# A nanobody against EutQ, one mutant at a time

The surface this nanobody covers on its target, the ethanolamine utilization protein EutQ from Alphaproteobacteria, consists of several β-strands, an acidic loop and a proline-rich stretch near the C-terminus. Every structure and outcome here was computed, and none was measured.

Target sequence: MSDAKKYDGNAIDLTVKEGGGGNVVATVNCAISNKLGGGIGVFENCHIPWTVTYDEIIYGLKGTMEIHTEEGIHTVGAGDIMWLPAGTELIYVANEAAKFFFAVAPCTESKAGQSTVVHTPVPPEPKS

Starting nanobody: EVQLVESGGGLVQAGGSLRLSCVASGIIFDGNEFAWYRQPPGNERDWVATIWQRVKTYADSVKGRFTVSRDNAKNTLYLQMNSLEPEDTATYYCWDYNNRIWGQGTLVTVSS

Here is the predicted structure of the unmutated complex.
Amino acid sequence: MSDAKKYDGNAIDLTVKEGGGGNVVATVNCAISNKLGGGIGVFENCHIPWTVTYDEIIYGLKGTMEIHTEEGIHTVGAGDIMWLPAGTELIYVANEAAKFFFAVAPCTESKAGQSTVVHTPVPPEPKS
Amino acid sequence: EVQLVESGGGLVQAGGSLRLSCVASGIIFDGNEFAWYRQPPGNERDWVATIWQRVKTYADSVKGRFTVSRDNAKNTLYLQMNSLEPEDTATYYCWDYNNRIWGQGTLVTVSS
Repeated sequence: MSDAKKYDGNAIDLTVKEGGGGNVVATVNCAISNKLGGGIGVFENCHIPWTVTYDEIIYGLKGTMEIHTEEGIHTVGAGDIMWLPAGTELIYVANEAAKFFFAVAPCTESKAGQSTVVHTPVPPEPKS
Repeated sequence: EVQLVESGGGLVQAGGSLRLSCVASGIIFDGNEFAWYRQPPGNERDWVATIWQRVKTYADSVKGRFTVSRDNAKNTLYLQMNSLEPEDTATYYCWDYNNRIWGQGTLVTVSS
């Protein structure tokens, strides 16, 4: 069991590398807590298909993203909360940078501070 | 070696229906995300619909009239277009997000 610890979210490097669609930093993962994981992330100019394998809450911090699910397109902006139960098939879509907090249960097995990027950029123009 | 080939385009009167097909070869079809796009004459390419697993999403301009679907056994993506209007006139393309390839396109012309 780890000690209580503050993470300065504004000091976390969320730079999206060239050709990437996002950067996600799990400050709390299974190395720290066996019940809960979470951190912050950014999606930017991305189209990321994903199946959520744990229960997840996303809270929008800045900018706007869309989360496409079987139920439809959900716009998530600053102040919005998105519930994603385990097994949800979705697509994250962001045209401009969208910053968010996330929490997952149970914990994730990713290393603390490790970013995860799933990238599918906007398609290039068709050849004529 | 990876190819997408669209078919099913043609001339149709307003109010009519068409079904477009996109046959994929040289890929693992079942796990891929696909989309339909269209390019009206003299205009930029517009997104039409996306399919990922059970997630199907549509541009507002086609919602309720178009349906995207897939047949994994035939490696084929479909776009069912109903209640067609002259503004639906365009070359329609399928797109494979995982392999980042376009099909060649199929022309749909809707006459009034």

Residues are numbered sequentially along each chain, not by an antibody scheme. At the start, the binder's CDR1 and CDR2 lay against the strands and loop, while CDR3 and nearby framework residues met the prolines. Each mutant was made from and compared with the parent, the best design up to that point. All substitutions are in the binder.

## 1. E33->M

E33->M, in CDR1, came out far ahead in the prediction. The glutamate had hydrogen-bonded to target H47 and rested against P49. Methionine gave up the bond but touched both residues and reached target I91. Binder W47 also gained contact with target H68 and I73, and binder W52 with target W50. A flexible, nonpolar side chain probably suited this largely hydrophobic patch better than a charge. This mutant became the parent.

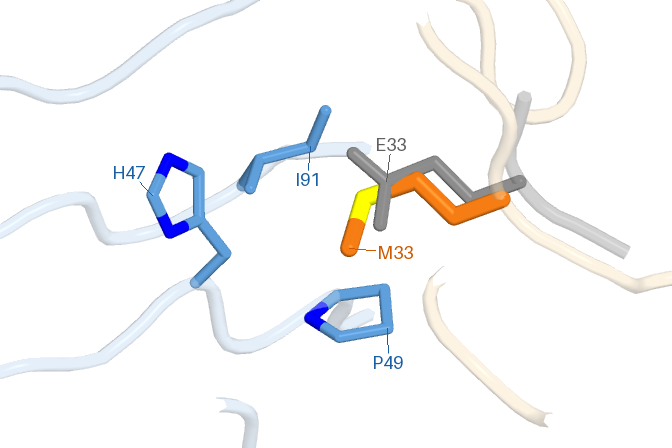
E33->M beside target H47, P49 and I91, with the old side chain gray, the new one orange and target residues blue. These views use one predicted model apiece and draw its polar contacts as dashes; the text follows the consensus of the predictions, so the two can differ.

## 2. R54->F

With R54->F, in CDR2, predicted binding was much weaker. The arginine had formed salt bridges with target E70 and E89, plus a backbone hydrogen bond to E89. The mutant could not be placed reliably on the target. Phenylalanine cannot pair with carboxylates, so the lost charge is a likely cause.

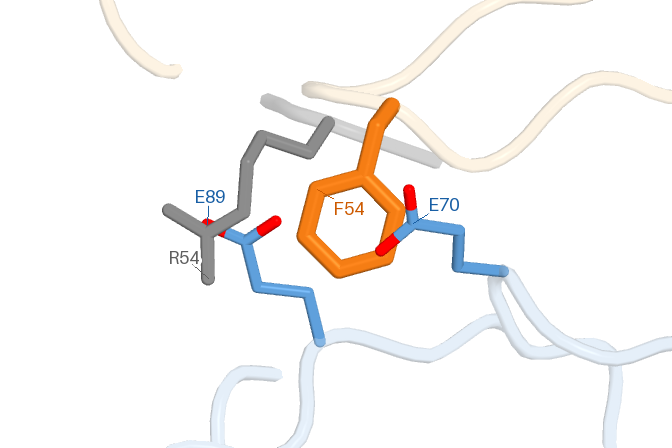
R54->F with target E70 and E89.

## 3. Q53->R + V55->S + W95->M + Y97->Q

Q53->R + V55->S + W95->M + Y97->Q was predicted to impair binding severely. In CDR2, Q53 had touched target E89, and V55 had nestled among H68, T69, E89 and I91. In CDR3, W95 had covered target P123 and P124, and Y97 had met H47, T120 and P123. No dependable complex emerged. Losing nonpolar surface in both loops may have hurt, but no single substitution can be blamed.

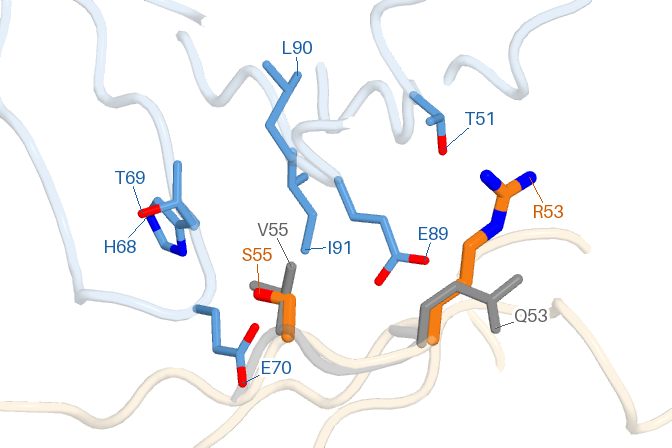
V55->S and Q53->R laid onto the parent's pose, near target H68, T69, E70, E89 and I91.

## 4. R100->Q

Predicted affinity was lower for R100->Q, in CDR3. The arginine had only grazed target H119 and P121, and glutamine made no lasting contact. So marginal an interaction does not readily explain the loss.

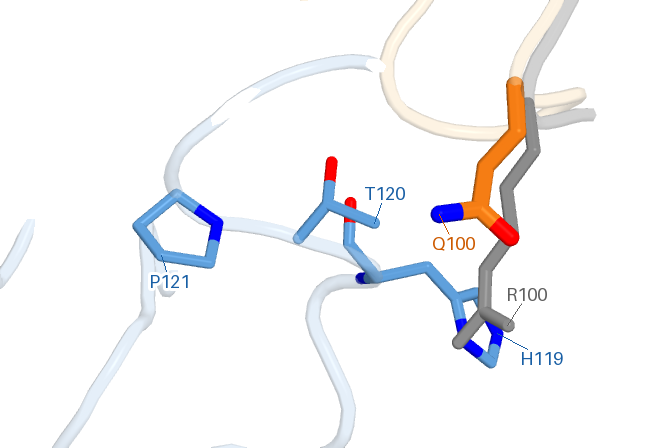
R100->Q with target H119, T120 and P121.

## 5. T50->L + Y58->V

The CDR2 pair T50->L + Y58->V was predicted to improve binding. T50 had just brushed target I91, whereas leucine settled against it, and binder V55 gained contact with target L90. Position 58 only skimmed target I73, before and after. Fuller hydrophobic cover of I91 is a plausible explanation, although neither substitution was tested alone. Both passed into the new parent.

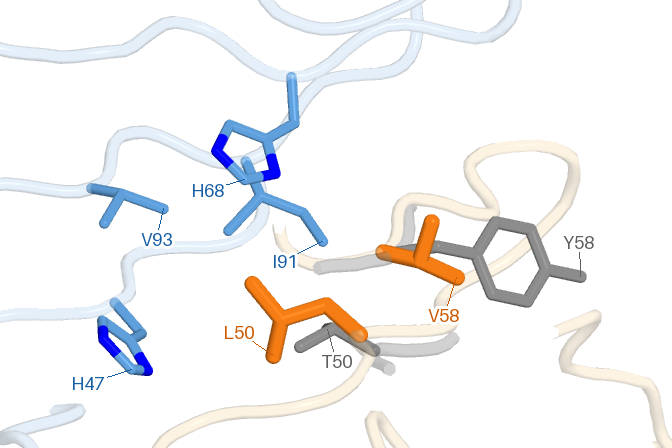
T50->L and Y58->V with target H47, H68, I91 and V93.

## 6. M33->E + L50->S + R54->T + V55->I

M33->E + L50->S + R54->T + V55->I fell far behind in the prediction. Binder M33, L50 and V55 had all touched target I91, and R54 had paired with target E70 and E89. The mutant had no trustworthy binding orientation. It reversed the first gain, made position 50 polar, removed the arginine's charge and enlarged position 55, and any of these could have contributed.

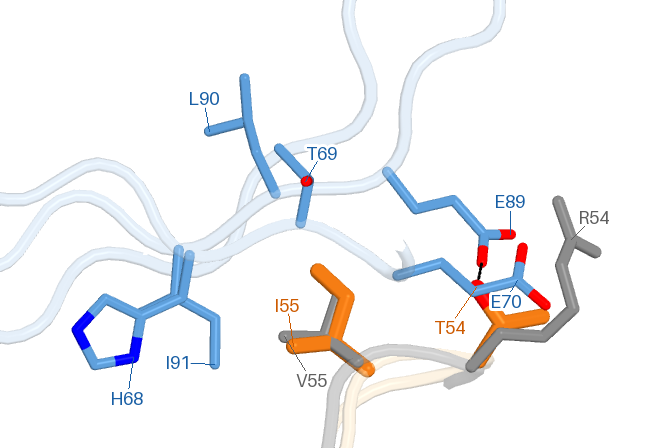
V55->I and R54->T with target H68, T69, E70, E89, L90 and I91.

## 7. T57->E

T57->E, in CDR2, gave much lower predicted affinity. Threonine had hydrogen-bonded to target H68 while fitting against H68, G72 and I73. Glutamate kept the H68 interactions but left the other residues. Binder W52 gained a bond to the backbone of target L90, yet binder M33, W47 and L50 lost contact with target H47, H68 and I91, respectively. The longer, charged side chain seems to have disturbed the surrounding fit.

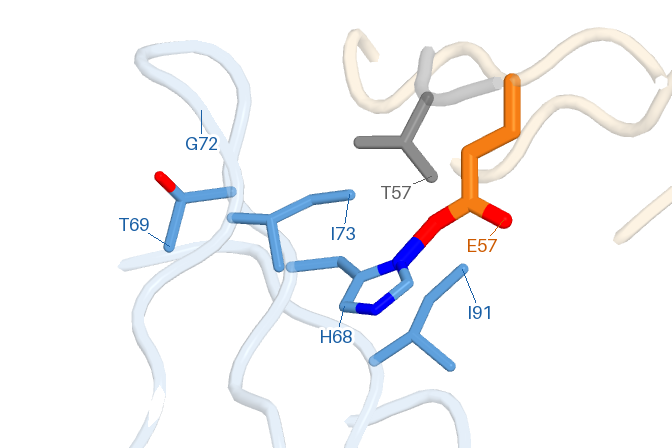
T57->E with target H68, T69, G72, I73 and I91.

## 8. V55->R

Predicted binding was far weaker after V55->R. Valine had sat among target H68, T69, E89, L90 and I91, and with arginine no reliable pose was found. Acidic neighbors might seem to invite a positive charge, but this site probably lacked room for so long a side chain.

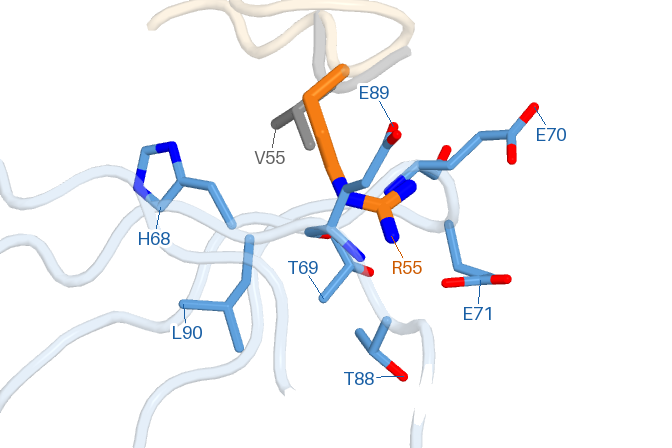
V55->R laid onto the parent's pose, near target H68, T69, E70, E71, E89 and L90.

## 9. W52->I + T57->K + Y97->F + R100->G

W52->I + T57->K + Y97->F + R100->G came out far behind in the prediction. In CDR2, W52 had spanned target P49, W50, E89, L90 and I91, and isoleucine no longer reached W50 or I91. K57 lost the hydrogen bond to target H68 and traded G72 and I73 for H47 and V93. In CDR3, F97 and G100 gave up the parent's hydrogen bonds to target H47 and H119, respectively. Binder M33 also left target H47 and I91. New contacts elsewhere apparently did not compensate, and the blame cannot be divided.

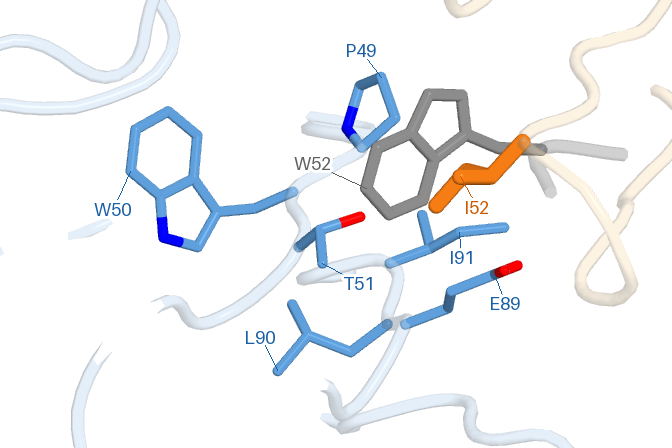
W52->I with target P49, W50, T51, E89, L90 and I91.

## 10. V55->F

A large drop in predicted affinity followed V55->F. Phenylalanine replaced the valine lodged between the target's H68 and I91 strands, and the complex could no longer be modelled with confidence. Because the ring is nonpolar, this result and V55->R together suggest that size mattered here.

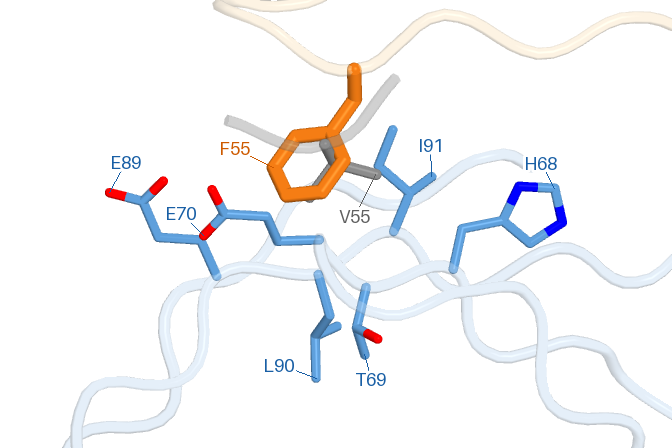
V55->F with target H68, T69, E70, E89, L90 and I91.

## 11. Y97->V

Y97->V was predicted to impair binding greatly. Tyrosine had hydrogen-bonded to target H47 and leaned on both H47 and P123, linking the strands to the proline-rich stretch. Valine made no persistent contact, although binder L50 now touched target H47. It was presumably too short to span the gap, and it has no hydroxyl.

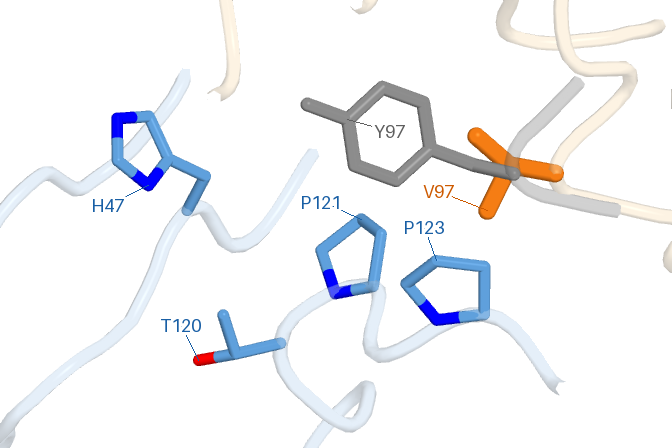
Y97->V with target H47, T120, P121 and P123.

## 12. W95->F

For W95->F, predicted binding was much weaker. Phenylalanine still lay on target P123 and P124, but the nanobody shifted. Binder M33 lost target H47 and I91, and binder W47 moved from target H68 to H47, among other rearrangements. The contacts at position 95 do not explain the loss, though tryptophan may have helped set the binder's orientation.

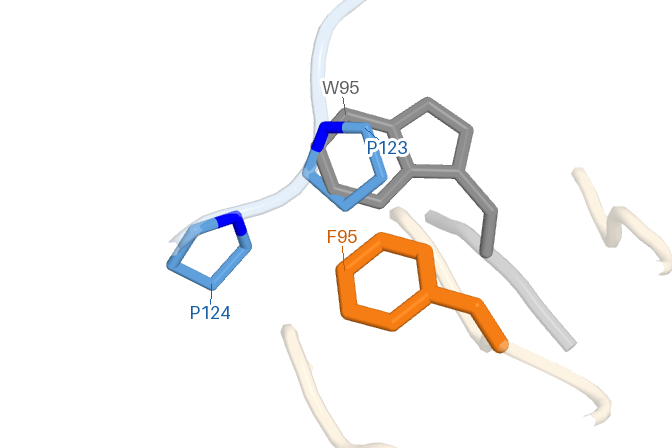
W95->F with target P123 and P124.

## 13. T57->E + Y97->G

T57->E + Y97->G left predicted affinity far lower. E57 again held target H68 while losing G72 and I73. G97 gave up target H47 and P123 and only brushed T120 and P121. The pose moved, separating binder M33 from target I91 and binder W52 from target E89. Since T57->E was already costly alone, glycine's share is unclear.

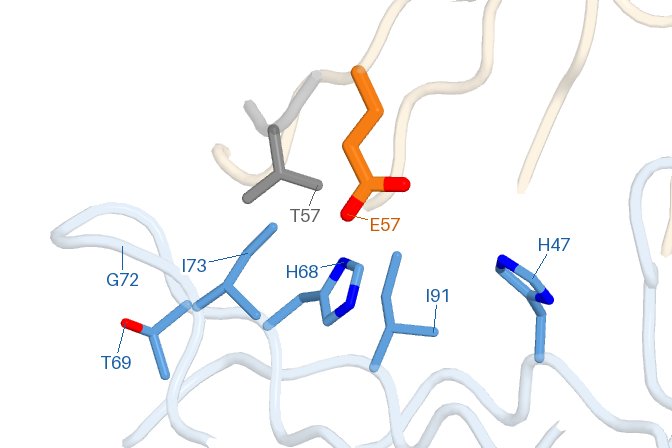
T57->E with target H47, H68, T69, G72, I73 and I91.

## 14. M33->L + R100->Q

M33->L + R100->Q came out about level in the prediction. Leucine retained methionine's contacts with target H47, P49 and I91, while Q100 reduced the hydrogen bond with target H119 to a glancing touch. Small contacts were gained and lost elsewhere. Leucine appeared to be a workable alternative, although opposing effects could have cancelled. The parent was kept.

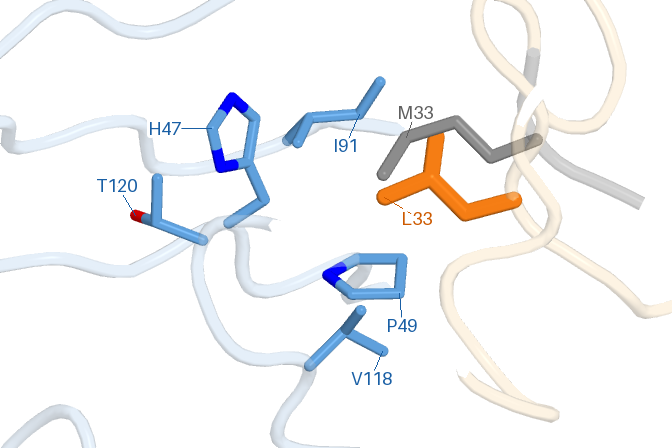
M33->L with target H47, P49, I91, V118 and T120.

## 15. F29->D + Q53->K + W95->Y + R100->M

Predicted binding was stronger with F29->D + Q53->K + W95->Y + R100->M. Position 29, in CDR1, had no stable target contact in either form. K53 touched target E89 as glutamine had, Y95 stayed on target P123 and P124, and M100 lost the bond to target H119. Lysine may have complemented the acidic surface, though no salt bridge appeared. The contacts do not explain the gain or single out a substitution. All four were carried forward.

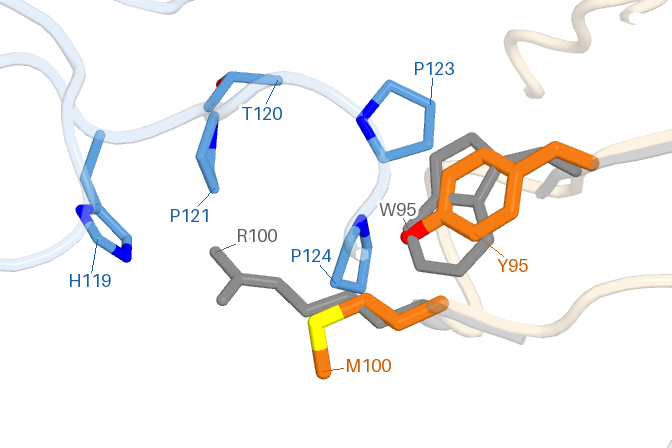
W95->Y and R100->M with target H119, T120, P121, P123 and P124.

## 16. R54->E + Y97->W

R54->E + Y97->W was predicted to impair binding heavily. R54 had paired with target E70 and E89, and Y97 had bridged target H47 and P123. No convincing pose remained. Glutamate would be expected to repel the acidic pair, and tryptophan lacks tyrosine's hydroxyl, but their effects were not separated.

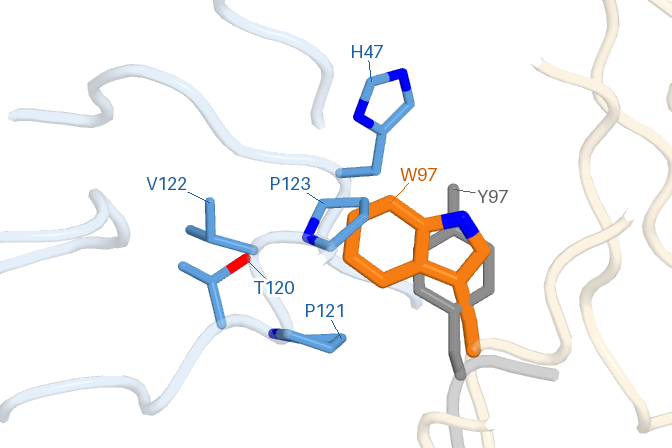
Y97->W with target H47, T120, P121, V122 and P123.

## What the predictions favor on EutQ

The best design overall was mutant 15, carrying F29->D + E33->M + T50->L + Q53->K + Y58->V + W95->Y + R100->M. Its interface was modelled with confidence, and its predicted binding was much stronger than at the start.

Final nanobody: EVQLVESGGGLVQAGGSLRLSCVASGIIDDGNMFAWYRQPPGNERDWVALIWKRVKTVADSVKGRFTVSRDNAKNTLYLQMNSLEPEDTATYYCYDYNNMIWGQGTLVTVSS

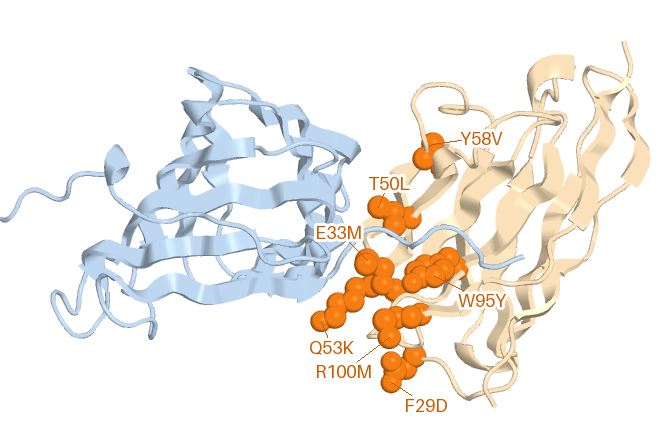
The final complex, with the target pale blue, the binder pale orange and side chains that differ from the start as orange spheres.

On the strands, the predictions favor nonpolar cover for target P49 and I91: methionine or perhaps leucine at binder position 33, leucine at 50 and tryptophan at 52. The evidence is clearest at 33, since 50 and 52 changed only in combinations. Binder R54 supplies the charge for target E70 and E89, while compact V55 and T57 fit around target H68.

Along the target's prolines, the predictions favor aromatic rings. Binder Y97 links target H47 to P123, and tryptophan or tyrosine at 95 covers P123 and P124. Framework Y37, R45 and W102 also met this stretch but were never varied. Position 100 gave mixed results, and its arginine was not essential.

The predictions argue against glutamate at binder positions 33 or 57, losing the arginine at 54, bulky side chains at 55, a short one at 97 and phenylalanine at 95.